The surface of FlgB that the binder covers is a groove-like patch built mostly from helices, with a greasy middle and a charged rim. FlgB is a protein of the rod in the bacterial flagellar basal body, and the chain used here may be only one domain of it. The binder is a small protein of four helices, and its first and third helices supply most of the contacts. All of this is computed: the structures are models, and each verdict comes from how a structure prediction model rates the interface, not from a laboratory measurement.

Target, FlgB: MLLDVTARYLVASLRTLARRQAALAGNLANAHTPGYARVDVDFGATLRAVWEDGSPDGVPAGGVAFLRADGTEVDPELEAVEVARTALQAMAVTALLSTKLEMLRSAILEGRR

Starting binder: SVKELVDEVIKRVGSPRIEKLLRSMLEKGISDFWIGQVAVQAAVGKATGESPEEILKSLKAELEKFKDDPDVQAVLKLIDQ

The predicted pose of the binder on its target:
């Protein structure tokens, strides 16, 4: 069964957030490493790349656009806030995806599709 | 369908401005990709405690990156009304 556009978008969003979470966790782990430059993921650019690549299974052919180090030092308090914010965003996307999948499951069980 | 996503996001966000935006996008025939982006970003903003005004400001900033797209231009006009 082919996933519809909405499910494809939600999966791409969740994968992008997971990559951001890993980048932010790495920053936080290195907050006291001398010379460590902060990295981040540009959510919009990465999501568009995943979408336009046509790889809905989450392996973009052109790679994922990560933000390069910009010479900014890690601020552990601000980084921890962003980690928490990213986790909440992932929970919201997961909830939407679960609702979408339940709608598909119900349609299949009722024979509507 | 993207309409089902829109209906769910409207319930979760509970904002007349966000509802008006999403329903207007559906009425104008905006592509499913951009409706999905607006809907998901609104739901995400709500989950992180953003007000409808903060959600709309963030949406506008993100959409400005793609303003060469006619659908994006239409959505930006809807946000500004």
């Amino acid at each position: 069964m082919l996933l519809d556009v909405t499910a494809r978008y939600l999966v791409a969003s969740l994968r992008t957030l997971a990559r951001r979470q890993a980048a932010l966790a790495g920053n936080l782990a290195n907050a006291h490493t001398p010379g460590y430059a902060r990295v981040d993921v540009d959510f919009g650019a990465t999501l568009r790349a995943v979408w336009e690549d046509g790889s809905p299974d989450g392996v973009p052919a052109g790679g994922v656009a990560f933000l390069r180090a910009d010479g900014t030092e890690v601020d552990p308090e601000l980084e921890a806030v962003e980690v928490a914010r990213t986790a909440l965003q992932a929970m919201a996307v997961t909830a939407l995806l679960s609702t979408k999948l339940e709608m598909l499951r119900s349609a299949i069980l009722e024979g509507r599709r | 369908s993207v309409k089902e996503l829109v209906d769910e996001v409207i319930k979760r966000v509970g904002s007349p401005r966000i509802e008006k935006l999403l329903r207007s996008m559906l009425e104008k025939g905006i592509s499913d990709f951009w409706i999905g982006q607006v809907a998901v970003q609104a739901a995400v903003g709500k989950a992180t405690g953003e007000s409808p005004e903060e959600i709309l400001k963030s949406l506008k900033a993100e959409l400005e990156k793609f303003k060469d797209d006619p659908d994006v231009q239409a959505v930006l006009k809807l946000i500004d009304q």

On the target, Tyr9, Leu10, Leu17, Phe43, Trp51, Leu88, Ala92, Val93 and Leu96 make up the nonpolar part of the patch. Around them lie the positive residues Arg48, Arg85 and Lys100 and the negative residues Asp4 and Asp42. In the starting model, the binder's helix 1 runs along Thr6, Leu96 and Thr99 of the target, using Leu5, Glu8, Val9 and Arg12. Its helix 3 covers Tyr9 and Trp51 with Phe33, Gln37 and Val40, and reaches Gln89 and Arg85 with Val44 and Thr48. Each design below is compared with the working design, meaning the best one so far.

## Design 1: G45Y

The change replaces Gly45, in the binder's helix 3, with tyrosine. Glycine has no side chain to offer, and Gly45 makes no lasting contact with the target.

G45Y, predicted call: worse. The starting binder remains the working design.

The model does not settle on a position for Tyr45, so no new contact can be credited or blamed. A likely reason is bulk: tyrosine is far larger than glycine and may not fit where helix 3 runs close to its surroundings.

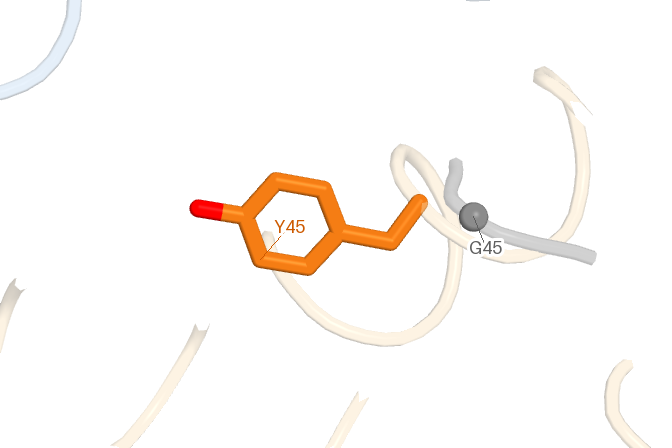
G45Y in close-up, with the old side chain in gray and the new one in orange; no target residue is near enough to be drawn in blue. Dashes in these pictures mark polar contacts in a single prediction; some don't hold up in repeat predictions, and the text doesn't count them.

## Design 2: G36L

This change puts leucine in place of Gly36, also in helix 3 of the binder. Gly36 only grazes the target's Tyr9.

Versus the working design, the G36L variant is probably the stronger binder. It becomes the working design.

Leu36 now lies against Thr6 and Tyr9 of the target. The likely reason is simple: a nonpolar side chain covers part of the tyrosine ring that glycine leaves open.

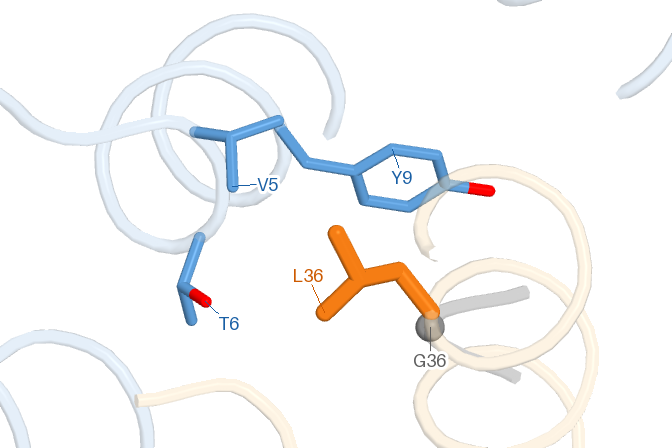
G36L beside the target's Val5, Thr6 and Tyr9.

## Design 3: R12K and W34K

Two changes come together. Arg12, in the binder's helix 1, rests on the target's Leu96 and becomes lysine. Trp34, in helix 3, lies over the target's Arg48 and also becomes lysine.

From what the model says, R12K with W34K likely diminishes binding. The working design keeps Arg12 and Trp34.

Lys12 still rests on Leu96, but Lys34 has no lasting contact with the target. Elsewhere, the binder's Ala43 gains contact with Leu96, while Leu5 loses its contact there and Thr48 loses Arg85. One plausible factor is that Lys34 places a positive charge near the positive Arg48 and gives up the flat aromatic surface of tryptophan. Since the changes were made together, the predicted loss cannot be assigned to either one.

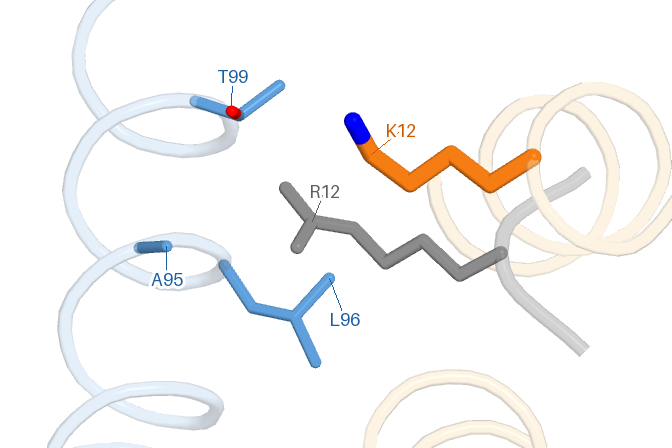
R12K near the target's Ala95, Leu96 and Thr99.

## Design 4: V44M

Here Val44, in the middle of the binder's helix 3, becomes methionine. Val44 touches only Gln89 of the target.

The predicted binding call for V44M against the target is a gain, and a large one. Met44 joins Leu36 in the working design.

Met44 reaches Leu17, Phe43 and Val93 of the target while keeping Gln89. Methionine is longer than valine and still nonpolar, which probably lets it fill a greasy pocket that valine is too short to reach.

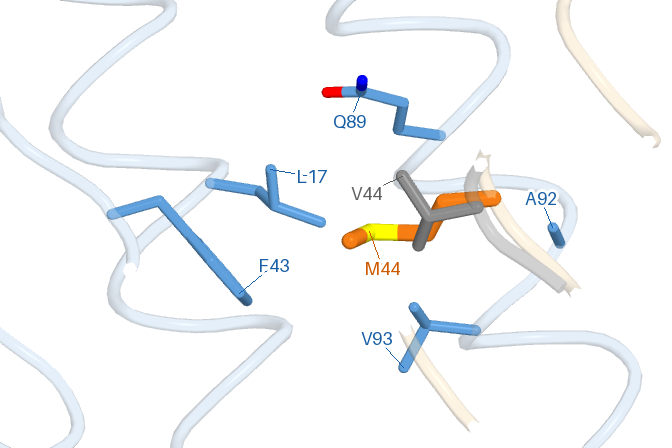
V44M among the target's Leu17, Phe43, Gln89, Ala92 and Val93.

## Design 5: T48I

Thr48 sits near the end of the binder's helix 3, against Arg85 and Gln89 of the target. The change makes it isoleucine.

Checked in silico, T48I looks like a wash. The working design keeps Thr48.

Ile48 holds both contacts and adds Leu88, and the binder's Leu36 picks up Trp51. The extra nonpolar contact is not matched by any predicted improvement, perhaps because threonine already covers this spot well enough.

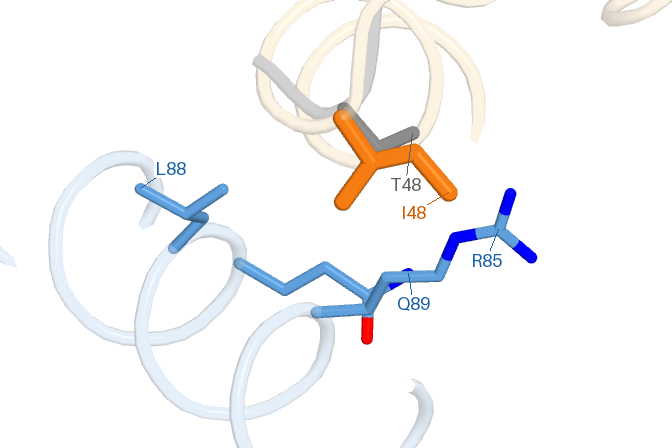
T48I beside the target's Arg85, Leu88 and Gln89.

## Design 6: A43Y

Ala43, in helix 3 of the binder, has only slight contact with the target's Ala92 and Leu96. The change gives this position a tyrosine.

A43Y, predicted call: no real difference. Ala43 stays in the working design.

Tyr43 lies more fully against the same two residues. More contact here does not translate into a better prediction, and the contacts themselves do not explain why. At least the model accommodates a large ring at this position.

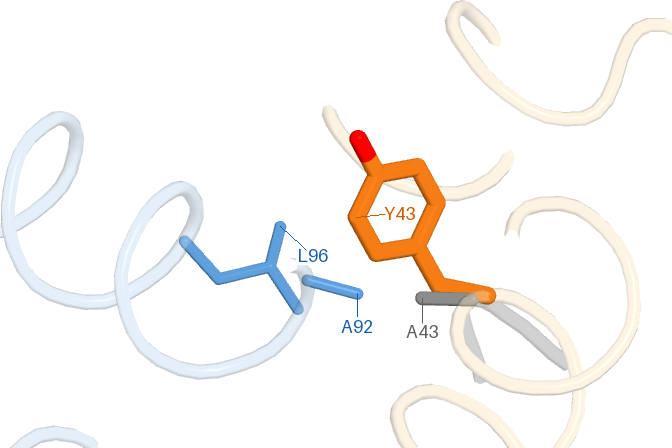
A43Y beside the target's Ala92 and Leu96.

## Design 7: V40T and T48I

Both changes are in the binder's helix 3. Val40, which rests on the target's Tyr9, becomes threonine. Thr48, against Arg85 and Gln89, becomes isoleucine.

Versus the working design, the V40T and T48I variant is probably an equally good binder. Neither change is carried forward.

Thr40 still touches Tyr9, and Ile48 still touches Arg85 and Gln89. Leu36 gains Trp51, while the salt bridge between the binder's Glu50 and the target's Arg85 disappears. Threonine and valine are close in size, which may be why Tyr9 remains covered. The pair's neutral result does not show what V40T does alone.

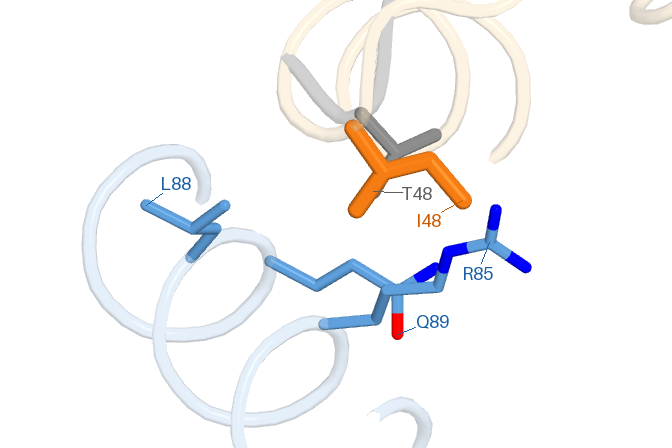
T48I, one of the two changes, beside the target's Arg85, Leu88 and Gln89.

## Design 8: E8Y

Glu8 is on the binder's helix 1, where it lies against the target's Thr99. The change turns it into tyrosine.

From what the model says, E8Y likely has no effect on binding. The working design keeps Glu8.

Tyr8 touches Leu96 as well as Thr99. At the same time Ala43 gains contact with Leu96 and Arg12 loses it. The contacts around Leu96 seem to be traded between neighbors more than added to, which may be why the balance is flat.

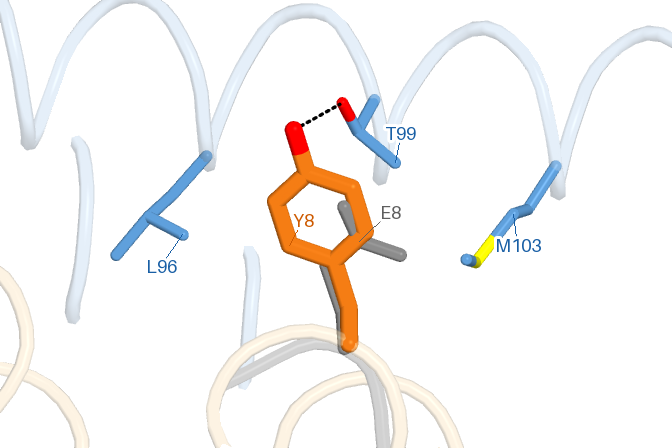
E8Y near the target's Leu96, Thr99 and Met103.

## Design 9: L36R and Q37I

Two neighbors in the binder's helix 3 change together. Leu36, resting on Thr6 and Tyr9 of the target, becomes arginine. Gln37, which just brushes Tyr9, becomes isoleucine.

The predicted binding call for L36R with Q37I against the target is a loss, and a large one. Leu36 and Gln37 both remain in the working design.

The model finds no dependable placement for either new side chain, so there are no new contacts to interpret. One change swaps a nonpolar residue for a charged one and the other does the reverse. Either, or the combination, could be responsible.

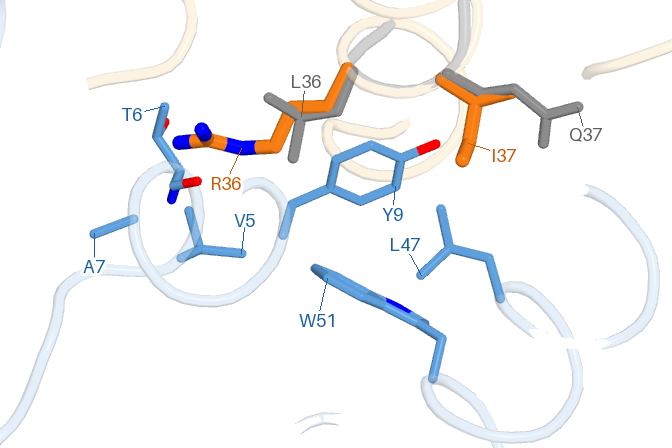
L36R and Q37I, with the variant laid onto the earlier design's pose, near the target's Thr6, Tyr9 and Trp51.

## Design 10: Q37P

This change affects Gln37 alone, replacing it with proline. In the working design Gln37 has only a light contact with the target's Tyr9.

Checked in silico, Q37P looks like a severe binder downgrade. Gln37 stays.

Again the model does not place the new residue with any confidence. Proline fits poorly inside a helix, so damage to helix 3 itself is a likely contributor. That would not account for the loss seen when isoleucine, along with L36R, was present here.

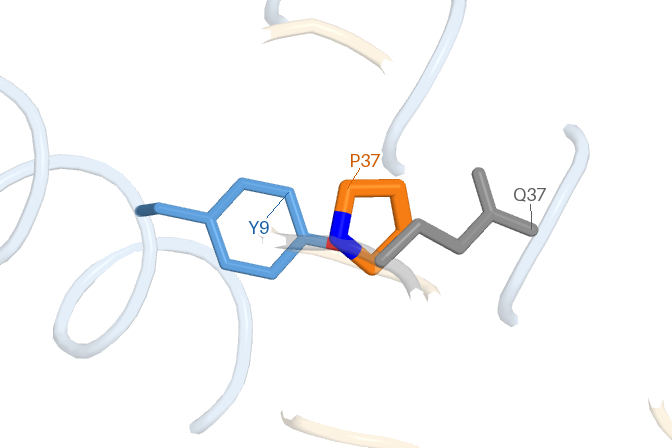
Q37P, with the variant laid onto the earlier design's pose, near the target's Tyr9.

## Design 11: R12Q

Arg12, in the binder's helix 1, rests on Ala95 and Leu96 of the target and hydrogen-bonds to Thr99. The change makes it glutamine.

R12Q, predicted call: about the same. Arg12 is retained in the working design.

Gln12 keeps little more than a glancing contact with Leu96, while Leu36 gains Trp51. Glutamine is shorter than arginine and uncharged, which fits the thinner contact. That this costs nothing in the prediction suggests the arginine's contacts contribute little here. It also makes R12K a less likely source of the earlier loss with W34K, without ruling it out.

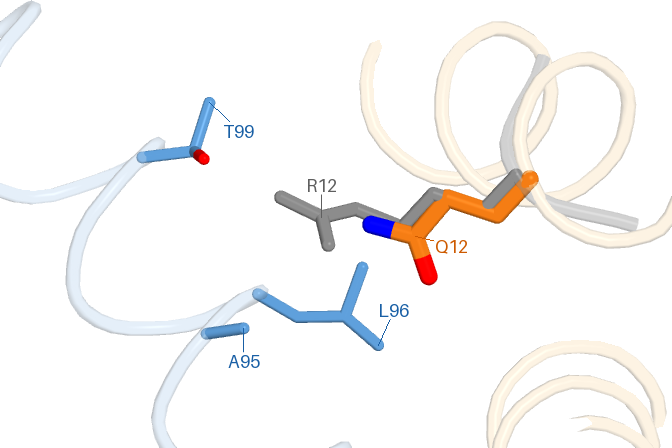
R12Q near the target's Ala95, Leu96 and Thr99.

## Design 12: L5F

Leu5, near the start of the binder's helix 1, sits against Thr6 and Leu96 of the target. It is changed to phenylalanine.

Versus the working design, the L5F variant is probably an equally good binder. Leu5 stays.

Phe5 keeps both contacts and adds Leu10. Both side chains are nonpolar and suit this greasy stretch, so leucine may already provide most of what the position can give.

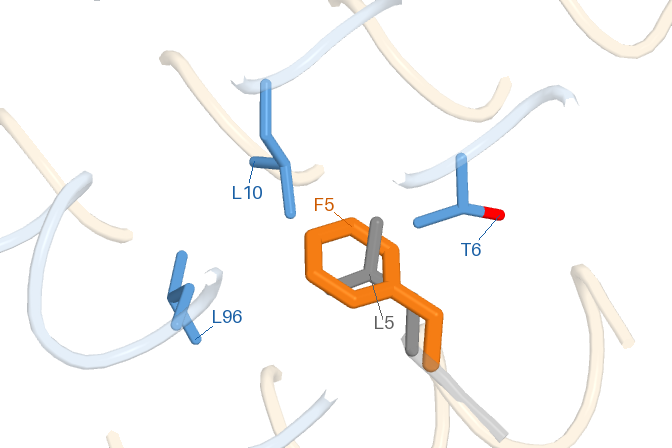
L5F beside the target's Thr6, Leu10 and Leu96.

## Design 13: E4F and F33L

Two changes are made in different helices of the binder. Glu4, in helix 1, becomes phenylalanine; its salt bridge to the target's Lys100 in the starting model has dwindled to a faint contact in the working design. Phe33, in helix 3, covers Tyr9, Arg48 and Trp51 of the target and becomes leucine.

From what the model says, E4F with F33L likely enhances binding. Both changes enter the working design, alongside Leu36 and Met44.

Phe4 lies against Thr99, Lys100 and Met103, and Leu33 keeps all three contacts that Phe33 had. A salt bridge between the binder's Asp69 and the target's Arg48 is lost. The broader nonpolar contact of Phe4, especially with Met103, is a plausible source of the gain, but neither change was tried alone and the credit stays shared.

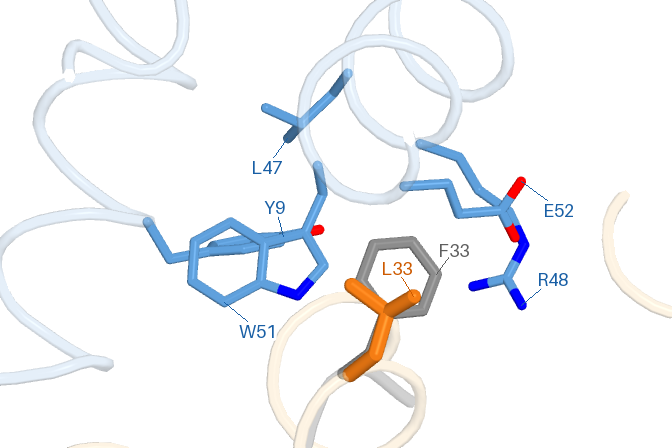
F33L, one of the two changes, near the target's Tyr9, Arg48 and Trp51.

## Design 14: Q37S

Gln37, in the binder's helix 3, lightly touches Tyr9 and Arg48 of the target. This change makes it serine.

The predicted binding call for Q37S against the target is a loss, again a large one. The working design keeps Gln37.

Ser37 has no reliable modelled position. Serine is polar like glutamine but much shorter, so polarity alone does not seem to be enough. The faint contacts of Gln37 do not explain so large a drop, and its role may lie partly within the binder.

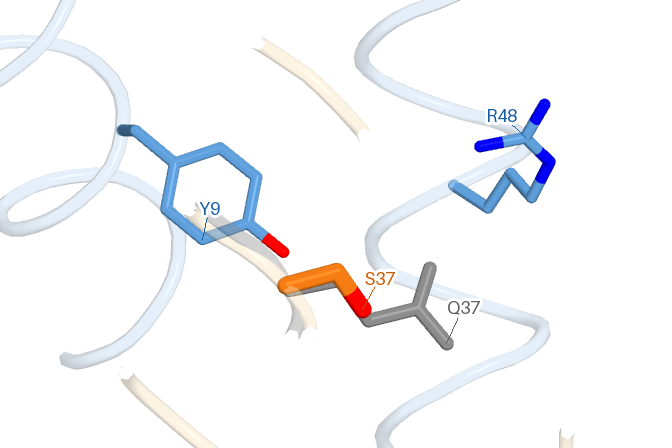
Q37S, with the variant laid onto the earlier design's pose, near the target's Tyr9 and Arg48.

## Design 15: A47K

Ala47 lies in the binder's helix 3, just touching Leu88 and Ala92 of the target. The change introduces lysine.

Checked in silico, A47K looks like a major binder downgrade. Ala47 stays.

The binder is now modelled in a different pose, in which the side chain of Lys47 hydrogen-bonds to the backbone of the target's Trp51. A long, charged side chain probably cannot sit where small alanine faces nonpolar residues, and the new hydrogen bond does not make up for the lost arrangement.

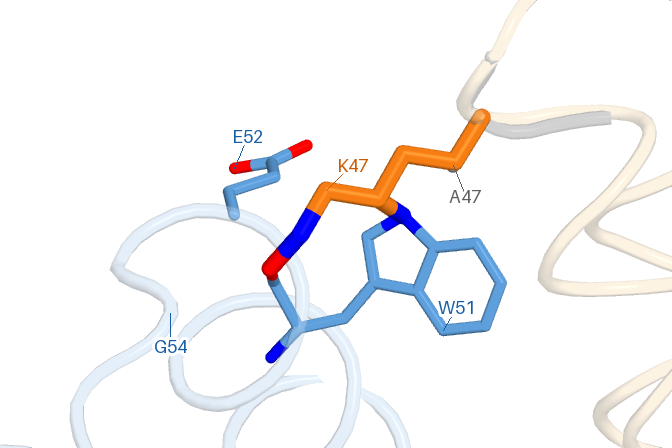
A47K, with the old binder laid onto the new pose, near the target's Trp51, Glu52 and Gly54.

## Design 16: V9F

Val9, in the binder's helix 1, rests against the target's Leu96. The change makes it phenylalanine.

V9F, predicted call: much worse. The working design keeps Val9.

Phe9 has no lasting contact with the target, and the hydrogen bond from the backbone of the binder's Ser1 to Asp4 is lost too. Both residues are nonpolar, so size is the likelier problem: the ring may be too large for the space valine occupies.

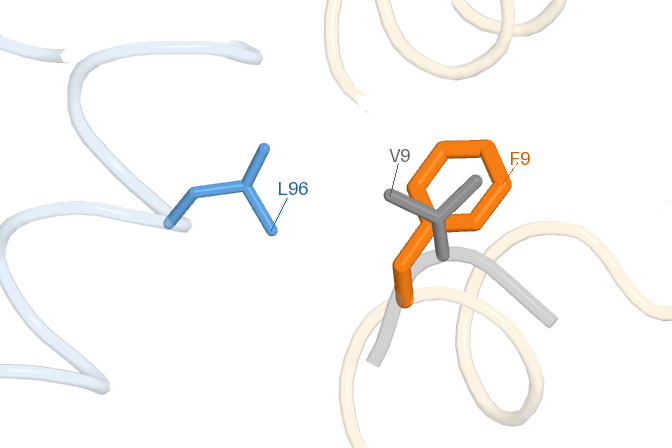
V9F near the target's Leu96.

## Design 17: A47R

Ala47 is changed once more, this time to arginine. As before, the alanine makes slight contact with Leu88 and Ala92 of the target.

Versus the working design, the A47R variant is probably a far weaker binder. Ala47 remains.

The modelled pose shifts again, and the side chain of Arg47 hydrogen-bonds to the backbone of Trp51. The result matches that of lysine, which supports the same inference: a long, positive side chain does not suit this close, nonpolar spot.

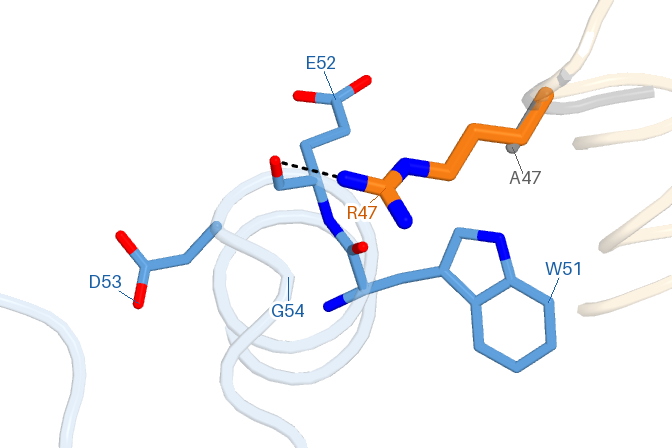
A47R, with the old binder laid onto the new pose, near the target's Trp51, Glu52, Asp53 and Gly54.

## Design 18: L36K

Leu36, in the binder's helix 3, covers Thr6 and Tyr9 of the target. The change replaces it with lysine.

From what the model says, L36K likely has no effect on binding. Leu36 is kept.

Lys36 still lies against Tyr9 but gives up Thr6, while Gln37 gains contact with Arg48. Lysine's long carbon chain can cover an aromatic ring much as leucine does, which may explain the tie. A positive charge at this position is therefore tolerated, and suspicion for the earlier L36R and Q37I loss shifts toward Q37I, though arginine was not tested alone.

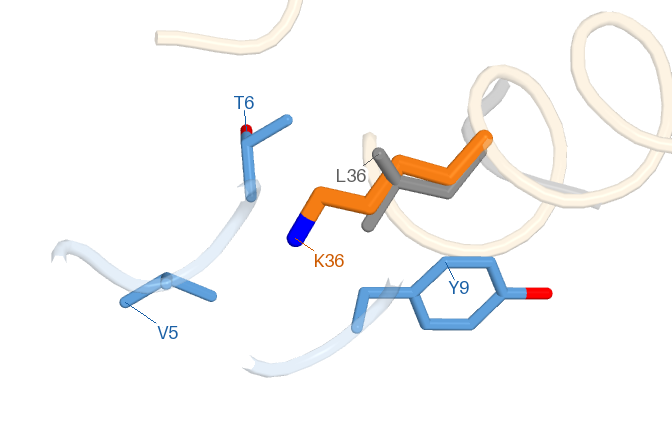
L36K beside the target's Val5, Thr6 and Tyr9.

## Design 19: L36M

The same Leu36, still resting on Thr6 and Tyr9, is changed to methionine.

The predicted binding call for L36M against the target is no change. The working design keeps Leu36.

Met36 touches Val5 and Tyr9 instead of Thr6 and Tyr9. Both side chains are nonpolar and of similar size, so one probably does the job of the other.

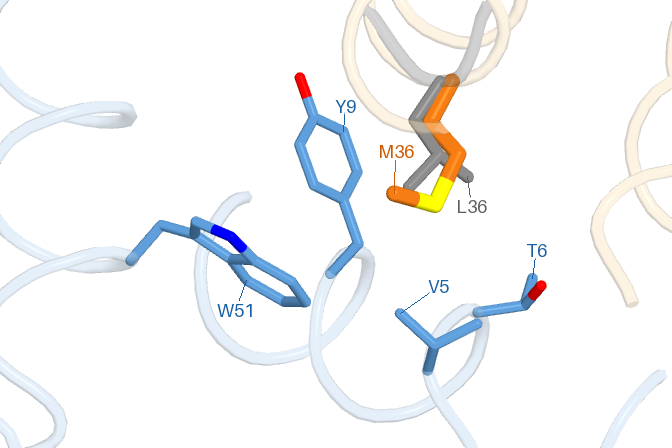
L36M near the target's Val5, Thr6, Tyr9 and Trp51.

## The best design

The best design overall carries G36L, V44M, E4F and F33L, and is predicted to be far better than the starting binder. Its modelled interface is confident.

Final binder: SVKFLVDEVIKRVGSPRIEKLLRSMLEKGISDLWILQVAVQAAMGKATGESPEEILKSLKAELEKFKDDPDVQAVLKLIDQ

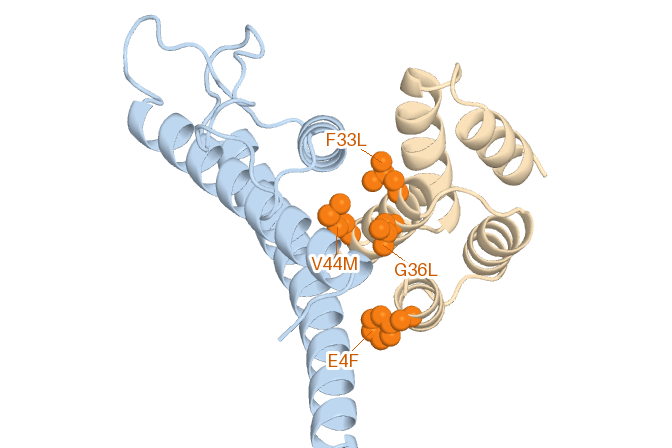
The whole final complex, with the target in pale blue, the binder in pale orange and the side chains that differ from the start as orange spheres.

## What this target wants from a binder

The predictions favor a binder that fills the nonpolar patch with side chains of the right length. The clearest case is position 44, where methionine reaches Leu17, Phe43 and Val93 of the target and valine does not. Position 36 needs a side chain long enough to cover Tyr9: leucine is predicted to beat glycine, and lysine and methionine do as well as leucine.

At the end of helix 1, phenylalanine at position 4 and leucine at position 33 are favored as a pair, with the share of each unknown. Trp34 is worth keeping for its cover over Arg48, but its only test was joined to R12K.

Some positions leave little room for change. Position 47 favors small alanine, and both long, positive replacements are predicted to be very costly. Position 9 favors valine over the larger phenylalanine, and position 45 favors glycine over tyrosine. Gln37 is best left alone: proline and serine each bring a large predicted loss, as does isoleucine in combination with L36R, for reasons the contacts do not reveal.

Other positions are forgiving. L5F, E8Y, R12Q, A43Y and T48I all come out level, as does V40T when paired with T48I. Several of them add contacts without any predicted benefit, so touching more of the target is not a goal in itself. The predictions favor filling an empty nonpolar space, and avoiding bulk or charge where the two helices already sit close.